Biochemist: The site on this SEL1-like repeat protein from Bradyrhizobium is mostly helical, with greasy side chains scattered among polar and charged ones. How does a nanobody cover the former while satisfying the latter?

The target sequence: MPAIRLFRPLAETGNAKAQHLVGVMYRKGQGVARNSARAFMWLSLAARRGDARAKAELQQVSQAMSPQEISQAGEMVQTCEASNYRACEY

The starting nanobody, numbered sequentially rather than by an antibody scheme: QVQLQESGGGLVQAGGSLRLSCAASGTDFPGFVMGWYRQAPGKERELVAGITSPGIIHYADSVKSRFTISRDNAKNTVYLQMNSLKPEDTAVYYCAAIPDLFDPRLYWGQGTQVTVSS

Predicted complex (target, then binder):
């Protein structure tokens, strides 16, 4: 079973550790296709809740992202958080 | 809070050039993601060019090779050099910033009008 199927439901409840793990899976392409914008979204949500590892990883993933990708991912963060994690990009 | 002020707009003939400047307030300008957007009458605002803190640049296809974005971190300023201007480049141009990746909202300037006559 891909690990993302275990953690995605927890990330949707606002669990910061699960949000961090899902973000890492998108950054590294673990069980999902690599996706920097989705990695940014989940890592940003975890970092807002004080996850220090997510903060460091958000900075790393953003270094290779285009400004268009960062802007799009920022909109995804706002939509996901405003919907209480119901309208997130997966 | 970041404040953004554009300058350098105006009227220019097709084929001409303009240089837009955007002065940003704030303590960590080198860390900002900066960009230029434009909005023509009756159209949605669109991204024209952006530049990240490490210097990764994006251009819209419609302006690629004609426009150049740059930043001067010592002056807290981002520039848009616009060459070979066309009437379809006519729009209000907005400076935009994402100052904080942990709260990645766009902040907007007031805009500067660029009008390209044929």

Structural biologist: Its CDR2 lies over the target's Gln63 to Gln68, while CDR3 reaches across the helices carrying the target's Phe40, Arg48, Leu58 and Ser71. Every structure and effect on binding here comes from computation, not experiment.

Biochemist: What does T52N do in CDR2?

Structural biologist: It is predicted to be deleterious. Thr52 rests against the target's Pro67, and the variant has no reliable placement. A polar amide may suit that ring less well than threonine's methyl-bearing branch.

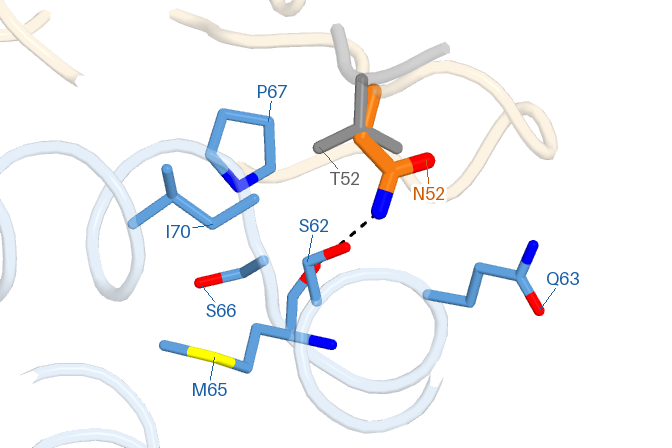
T52N near the target's Pro67 and Ile70, with the old side chain gray, the new one orange and target residues blue. The close-ups each come from a single predicted structure, whose polar contacts are dashed; the text goes by what most predictions agree on, which may be fewer bonds.

Biochemist: And P54E, in the same loop?

Structural biologist: Predicted affinity falls sharply. Pro54 leans on the target's Gln63; with glutamate, the binding mode becomes uncertain. Proline's backbone restraint may help shape the loop.

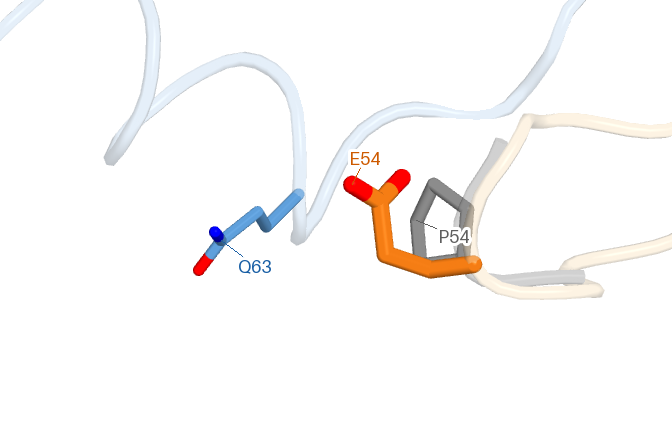
P54E beside the target's Gln63.

Biochemist: What about L101Y in CDR3?

Structural biologist: It ranks far lower. Leu101 nestles against the target's Phe40 and Leu58, and tyrosine yields no trustworthy complex. Its larger, rigid ring may fit this hydrophobic patch poorly.

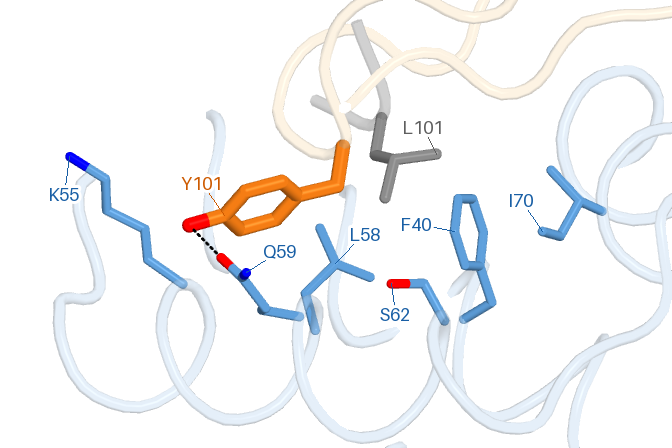
L101Y with the target's Phe40, Leu58 and Ser62.

Biochemist: How does G50L fare, at the base of CDR2?

Structural biologist: Computed binding drops steeply. Gly50 only grazes the target's Pro67, and the leucine variant cannot be placed reliably. There may be little room for a side chain.

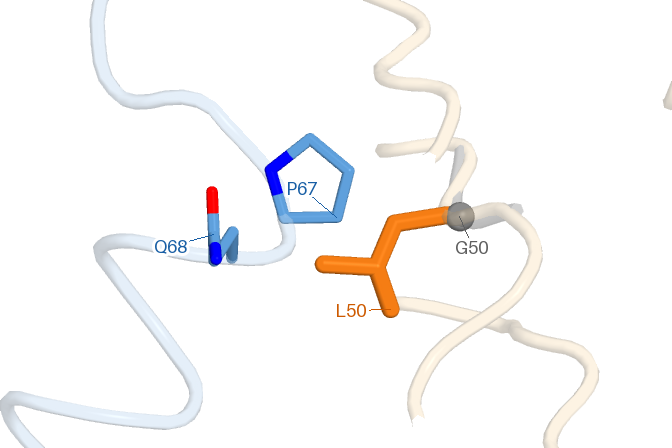
G50L superimposed on the earlier complex, near the target's Pro67 and Gln68.

Biochemist: Back in CDR3, what of L101N?

Structural biologist: It is expected to hurt badly, and the arrangement is again uncertain. Asparagine is near leucine in size but polar, so presumably a poor partner for the target's Phe40 and Leu58.

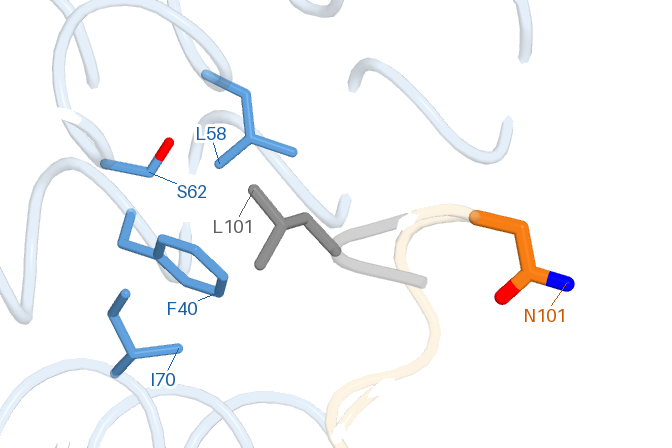
L101N overlaid on the earlier complex, with the target's Phe40 and Leu58.

Biochemist: And L106K, late in CDR3?

Structural biologist: Predicted affinity rises greatly. Leu106 merely brushes the target's Ser71, whereas lysine hydrogen-bonds to it and forms a salt bridge with the target's Glu75. A long, positive side chain seems well matched to this polar spot. This becomes the best design so far, and the following variants build on it.

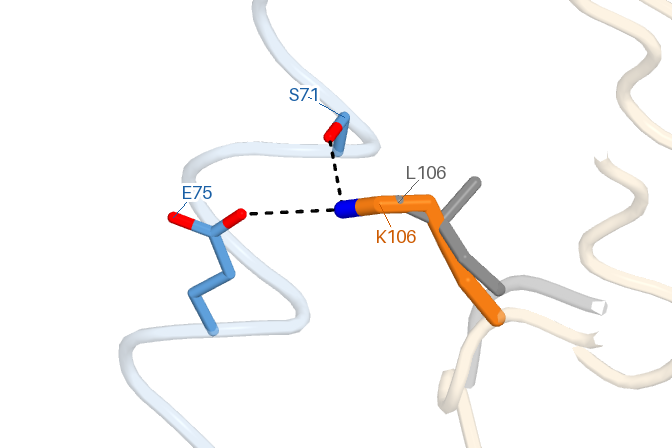
L106K with the target's Ser71 and Glu75.

Biochemist: What happens with D100P in CDR3?

Structural biologist: The variant ranks far lower and has no dependable orientation. Asp100 makes no lasting contact with the target, so contacts don't explain this. Proline might distort the loop.

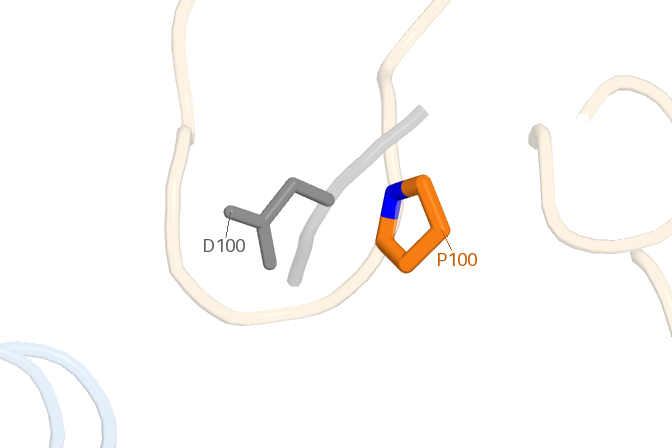
D100P, with no target residue close enough to draw.

Biochemist: And L101I?

Structural biologist: It is predicted to be neutral, so leucine stays. In the best design so far, Leu101 touches the target's Phe40, and its backbone hydrogen-bonds to the target's Ser44. Isoleucine keeps Phe40 and reaches the target's Gln59, but that hydrogen bond disappears, as does the contact between the binder's Phe102 and the target's Ala47. Similar size and greasiness apparently suffice.

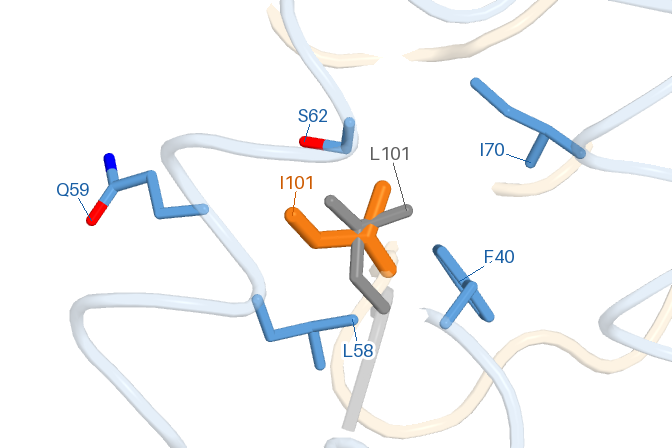
L101I among the target's Phe40, Leu58 and Gln59.

Biochemist: Next door, what does F102Y do?

Structural biologist: Computed binding hardly moves, and phenylalanine stays. Both rings lie against the target's Ala47, Lys55 and Leu58, with a backbone hydrogen bond to its Arg48. The tyrosine variant adds another from the backbone to the target's Ser44, to no evident advantage.

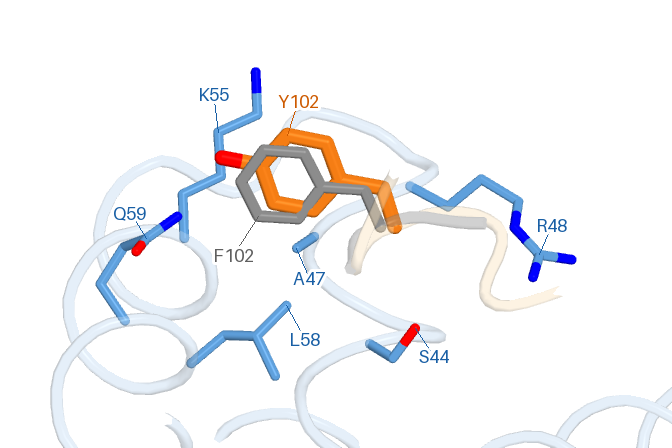
F102Y with the target's Ser44, Ala47, Arg48, Lys55 and Leu58.

Biochemist: What about I56G in CDR2?

Structural biologist: It is predicted to be strongly deleterious. Ile56 covers the target's Ala64, Met65 and Ser66, where a helix gives way to a loop. Glycine has no side chain to do that, which probably explains why no convincing complex emerges.

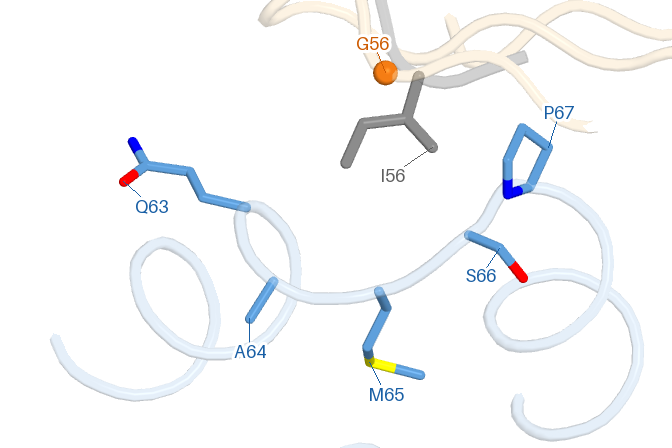
I56G beside the target's Ala64, Met65 and Ser66.

Biochemist: And L101Y again, now alongside the binder's Lys106?

Structural biologist: It ranks lower than the best design so far. This time tyrosine has a defined place, keeping leucine's contact with the target's Phe40 and backbone bond to Ser44 while also touching the target's Leu58, Ser62 and Ile70. Those contacts don't explain the decline; the ring may simply be an awkward fit.

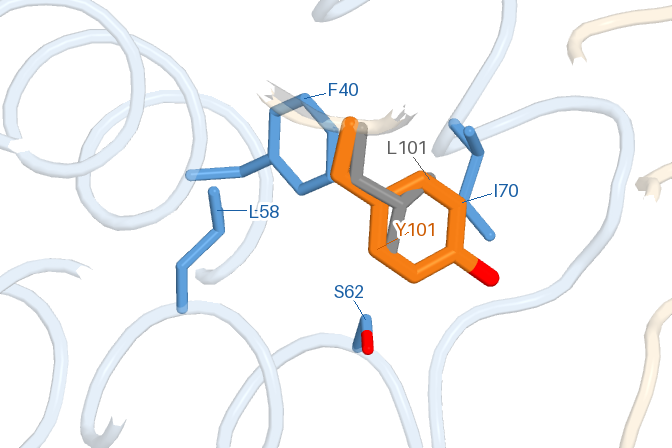
L101Y with the target's Phe40, Leu58, Ser62 and Ile70.

Biochemist: How does P104Y do in CDR3?

Structural biologist: Predicted affinity falls a long way. Pro104 sits against the target's Phe40, Gly74 and Val77; tyrosine keeps only Gly74 and picks up Gln78. The binder's Ile98 also loses the target's Ile70, and the binder's Leu101 its backbone bond to the target's Ser44. That suggests compact proline both fills a hollow and positions the loop.

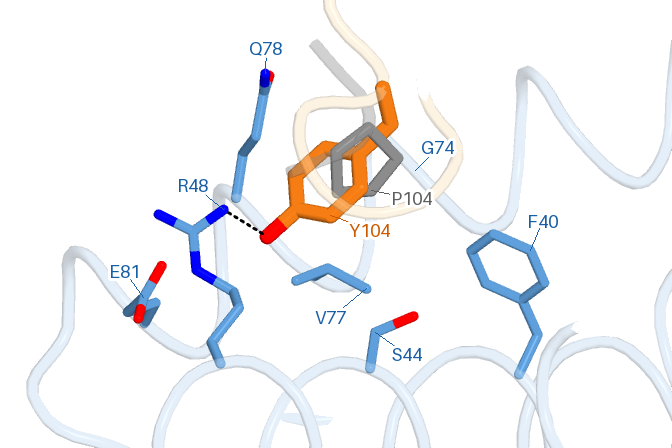
P104Y among the target's Phe40, Gly74, Val77 and Gln78.

Biochemist: And H58F, at the end of CDR2?

Structural biologist: It is expected to hurt considerably. His58 lies against the target's Pro67 and Gln68 and hydrogen-bonds to the latter. The variant's placement is uncertain, but phenylalanine's ring cannot make that bond, a plausible cause.

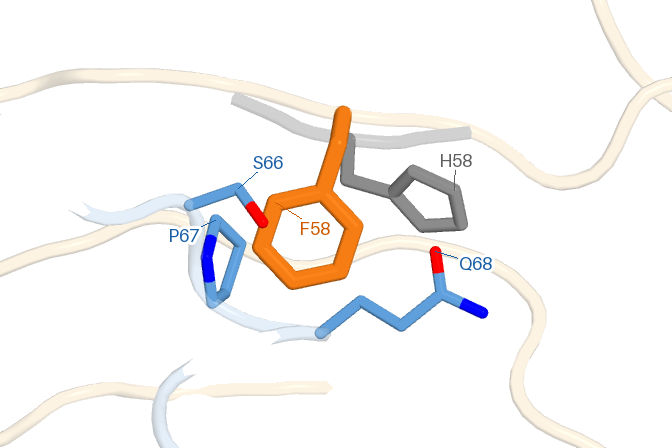
H58F laid onto the earlier complex, by the target's Pro67 and Gln68.

Biochemist: What does F102I do?

Structural biologist: It is predicted to be beneficial. Isoleucine keeps the target's Ala47 and Lys55 and the backbone bond to Arg48, trades contact with the target's Leu58 for packing against Arg48, and adds a backbone bond to the target's Ser44. Tyrosine gains that bond too, so the fit of a smaller, branched side chain is the likelier reason. With Lys106 and Ile102, this is now the best design so far.

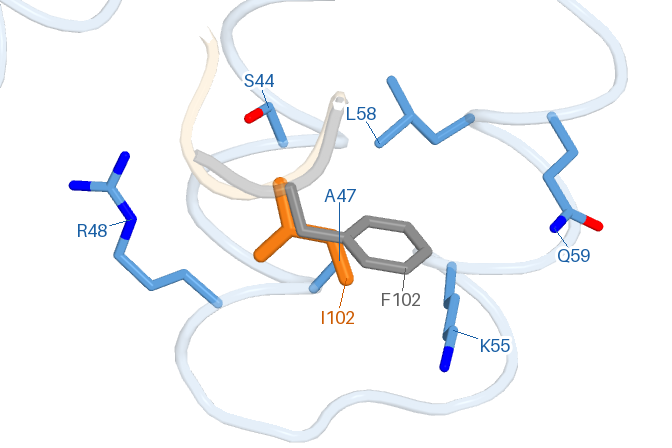
F102I with the target's Ser44, Ala47, Arg48 and Lys55.

Biochemist: From there, what about K106E?

Structural biologist: Computed binding goes down sharply. Glutamate still hydrogen-bonds to the target's Ser71, but replaces the salt bridge with a negative charge close to the target's Glu75. The binder's Ile98 also loses contact with that serine. The sign of the charge appears to matter more than the hydrogen bond.

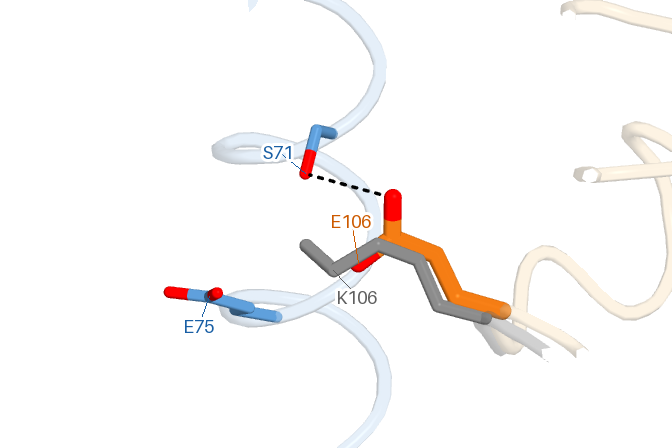
K106E with the target's Ser71 and Glu75.

Biochemist: And its neighbor, R105K?

Structural biologist: The change is predicted to be neutral, and arginine stays. Either side chain only skims the target's Gln78, and the charge is unchanged.

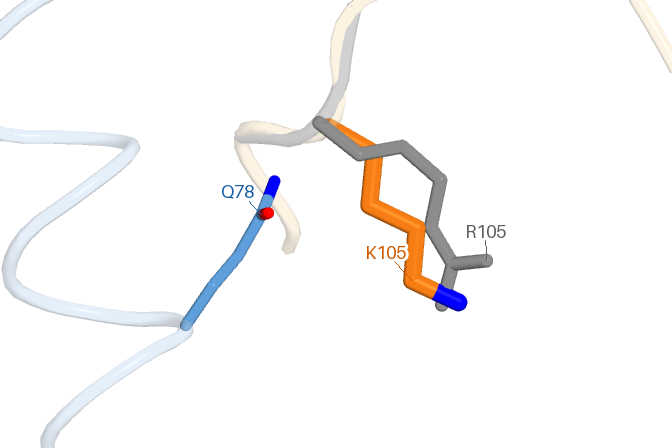
R105K near the target's Gln78.

Biochemist: What does G50A do?

Structural biologist: The variant ranks lower. Alanine presses on the target's Pro67, which glycine scarcely reaches, but the binder's Ile56 loses the target's Met65 and Ser66. Even a methyl group may nudge CDR2 away, consistent with the leucine result.

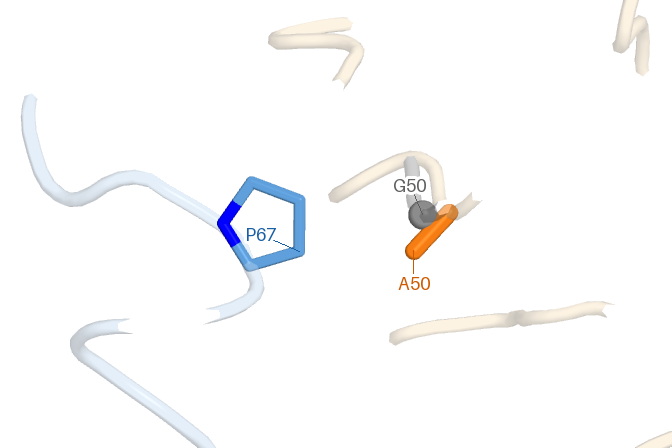
G50A beside the target's Pro67.

Biochemist: Which design comes out best overall?

Structural biologist: The one carrying L106K and F102I. It ranks far above the start, and its interface is predicted with confidence.

Its sequence: QVQLQESGGGLVQAGGSLRLSCAASGTDFPGFVMGWYRQAPGKERELVAGITSPGIIHYADSVKSRFTISRDNAKNTVYLQMNSLKPEDTAVYYCAAIPDLIDPRKYWGQGTQVTVSS

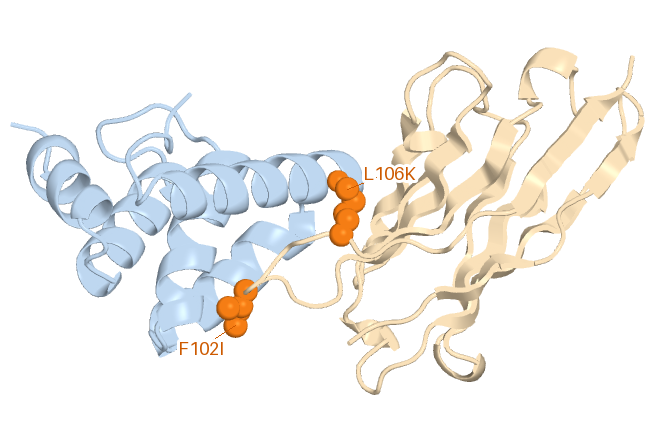
The final complex, with the target pale blue, the binder pale orange and the side chains changed from the start as orange spheres.

Biochemist: So what does this target want from a binder?

Structural biologist: In CDR3, the predictions favor a positive side chain at 106 facing the target's Glu75, a medium aliphatic one at 101 against its Phe40, isoleucine at 102 against its Ala47 and Arg48, and proline at 104 by its Gly74 and Val77. The binder's Asp103 pairs with the target's Arg48, and the binder's Val33 and Ile98 touch the target's Ile70, though no variant probes those positions.

Around the target's Gln63 to Gln68, they favor leaving CDR2 as it is: Gly50 for room, Thr52, Pro54 and Ile56 for packing, and His58 for its hydrogen bond. They argue against negative charge at binder position 106, tyrosine at 101 or 104, asparagine at 101, proline at 100, and added bulk at 50.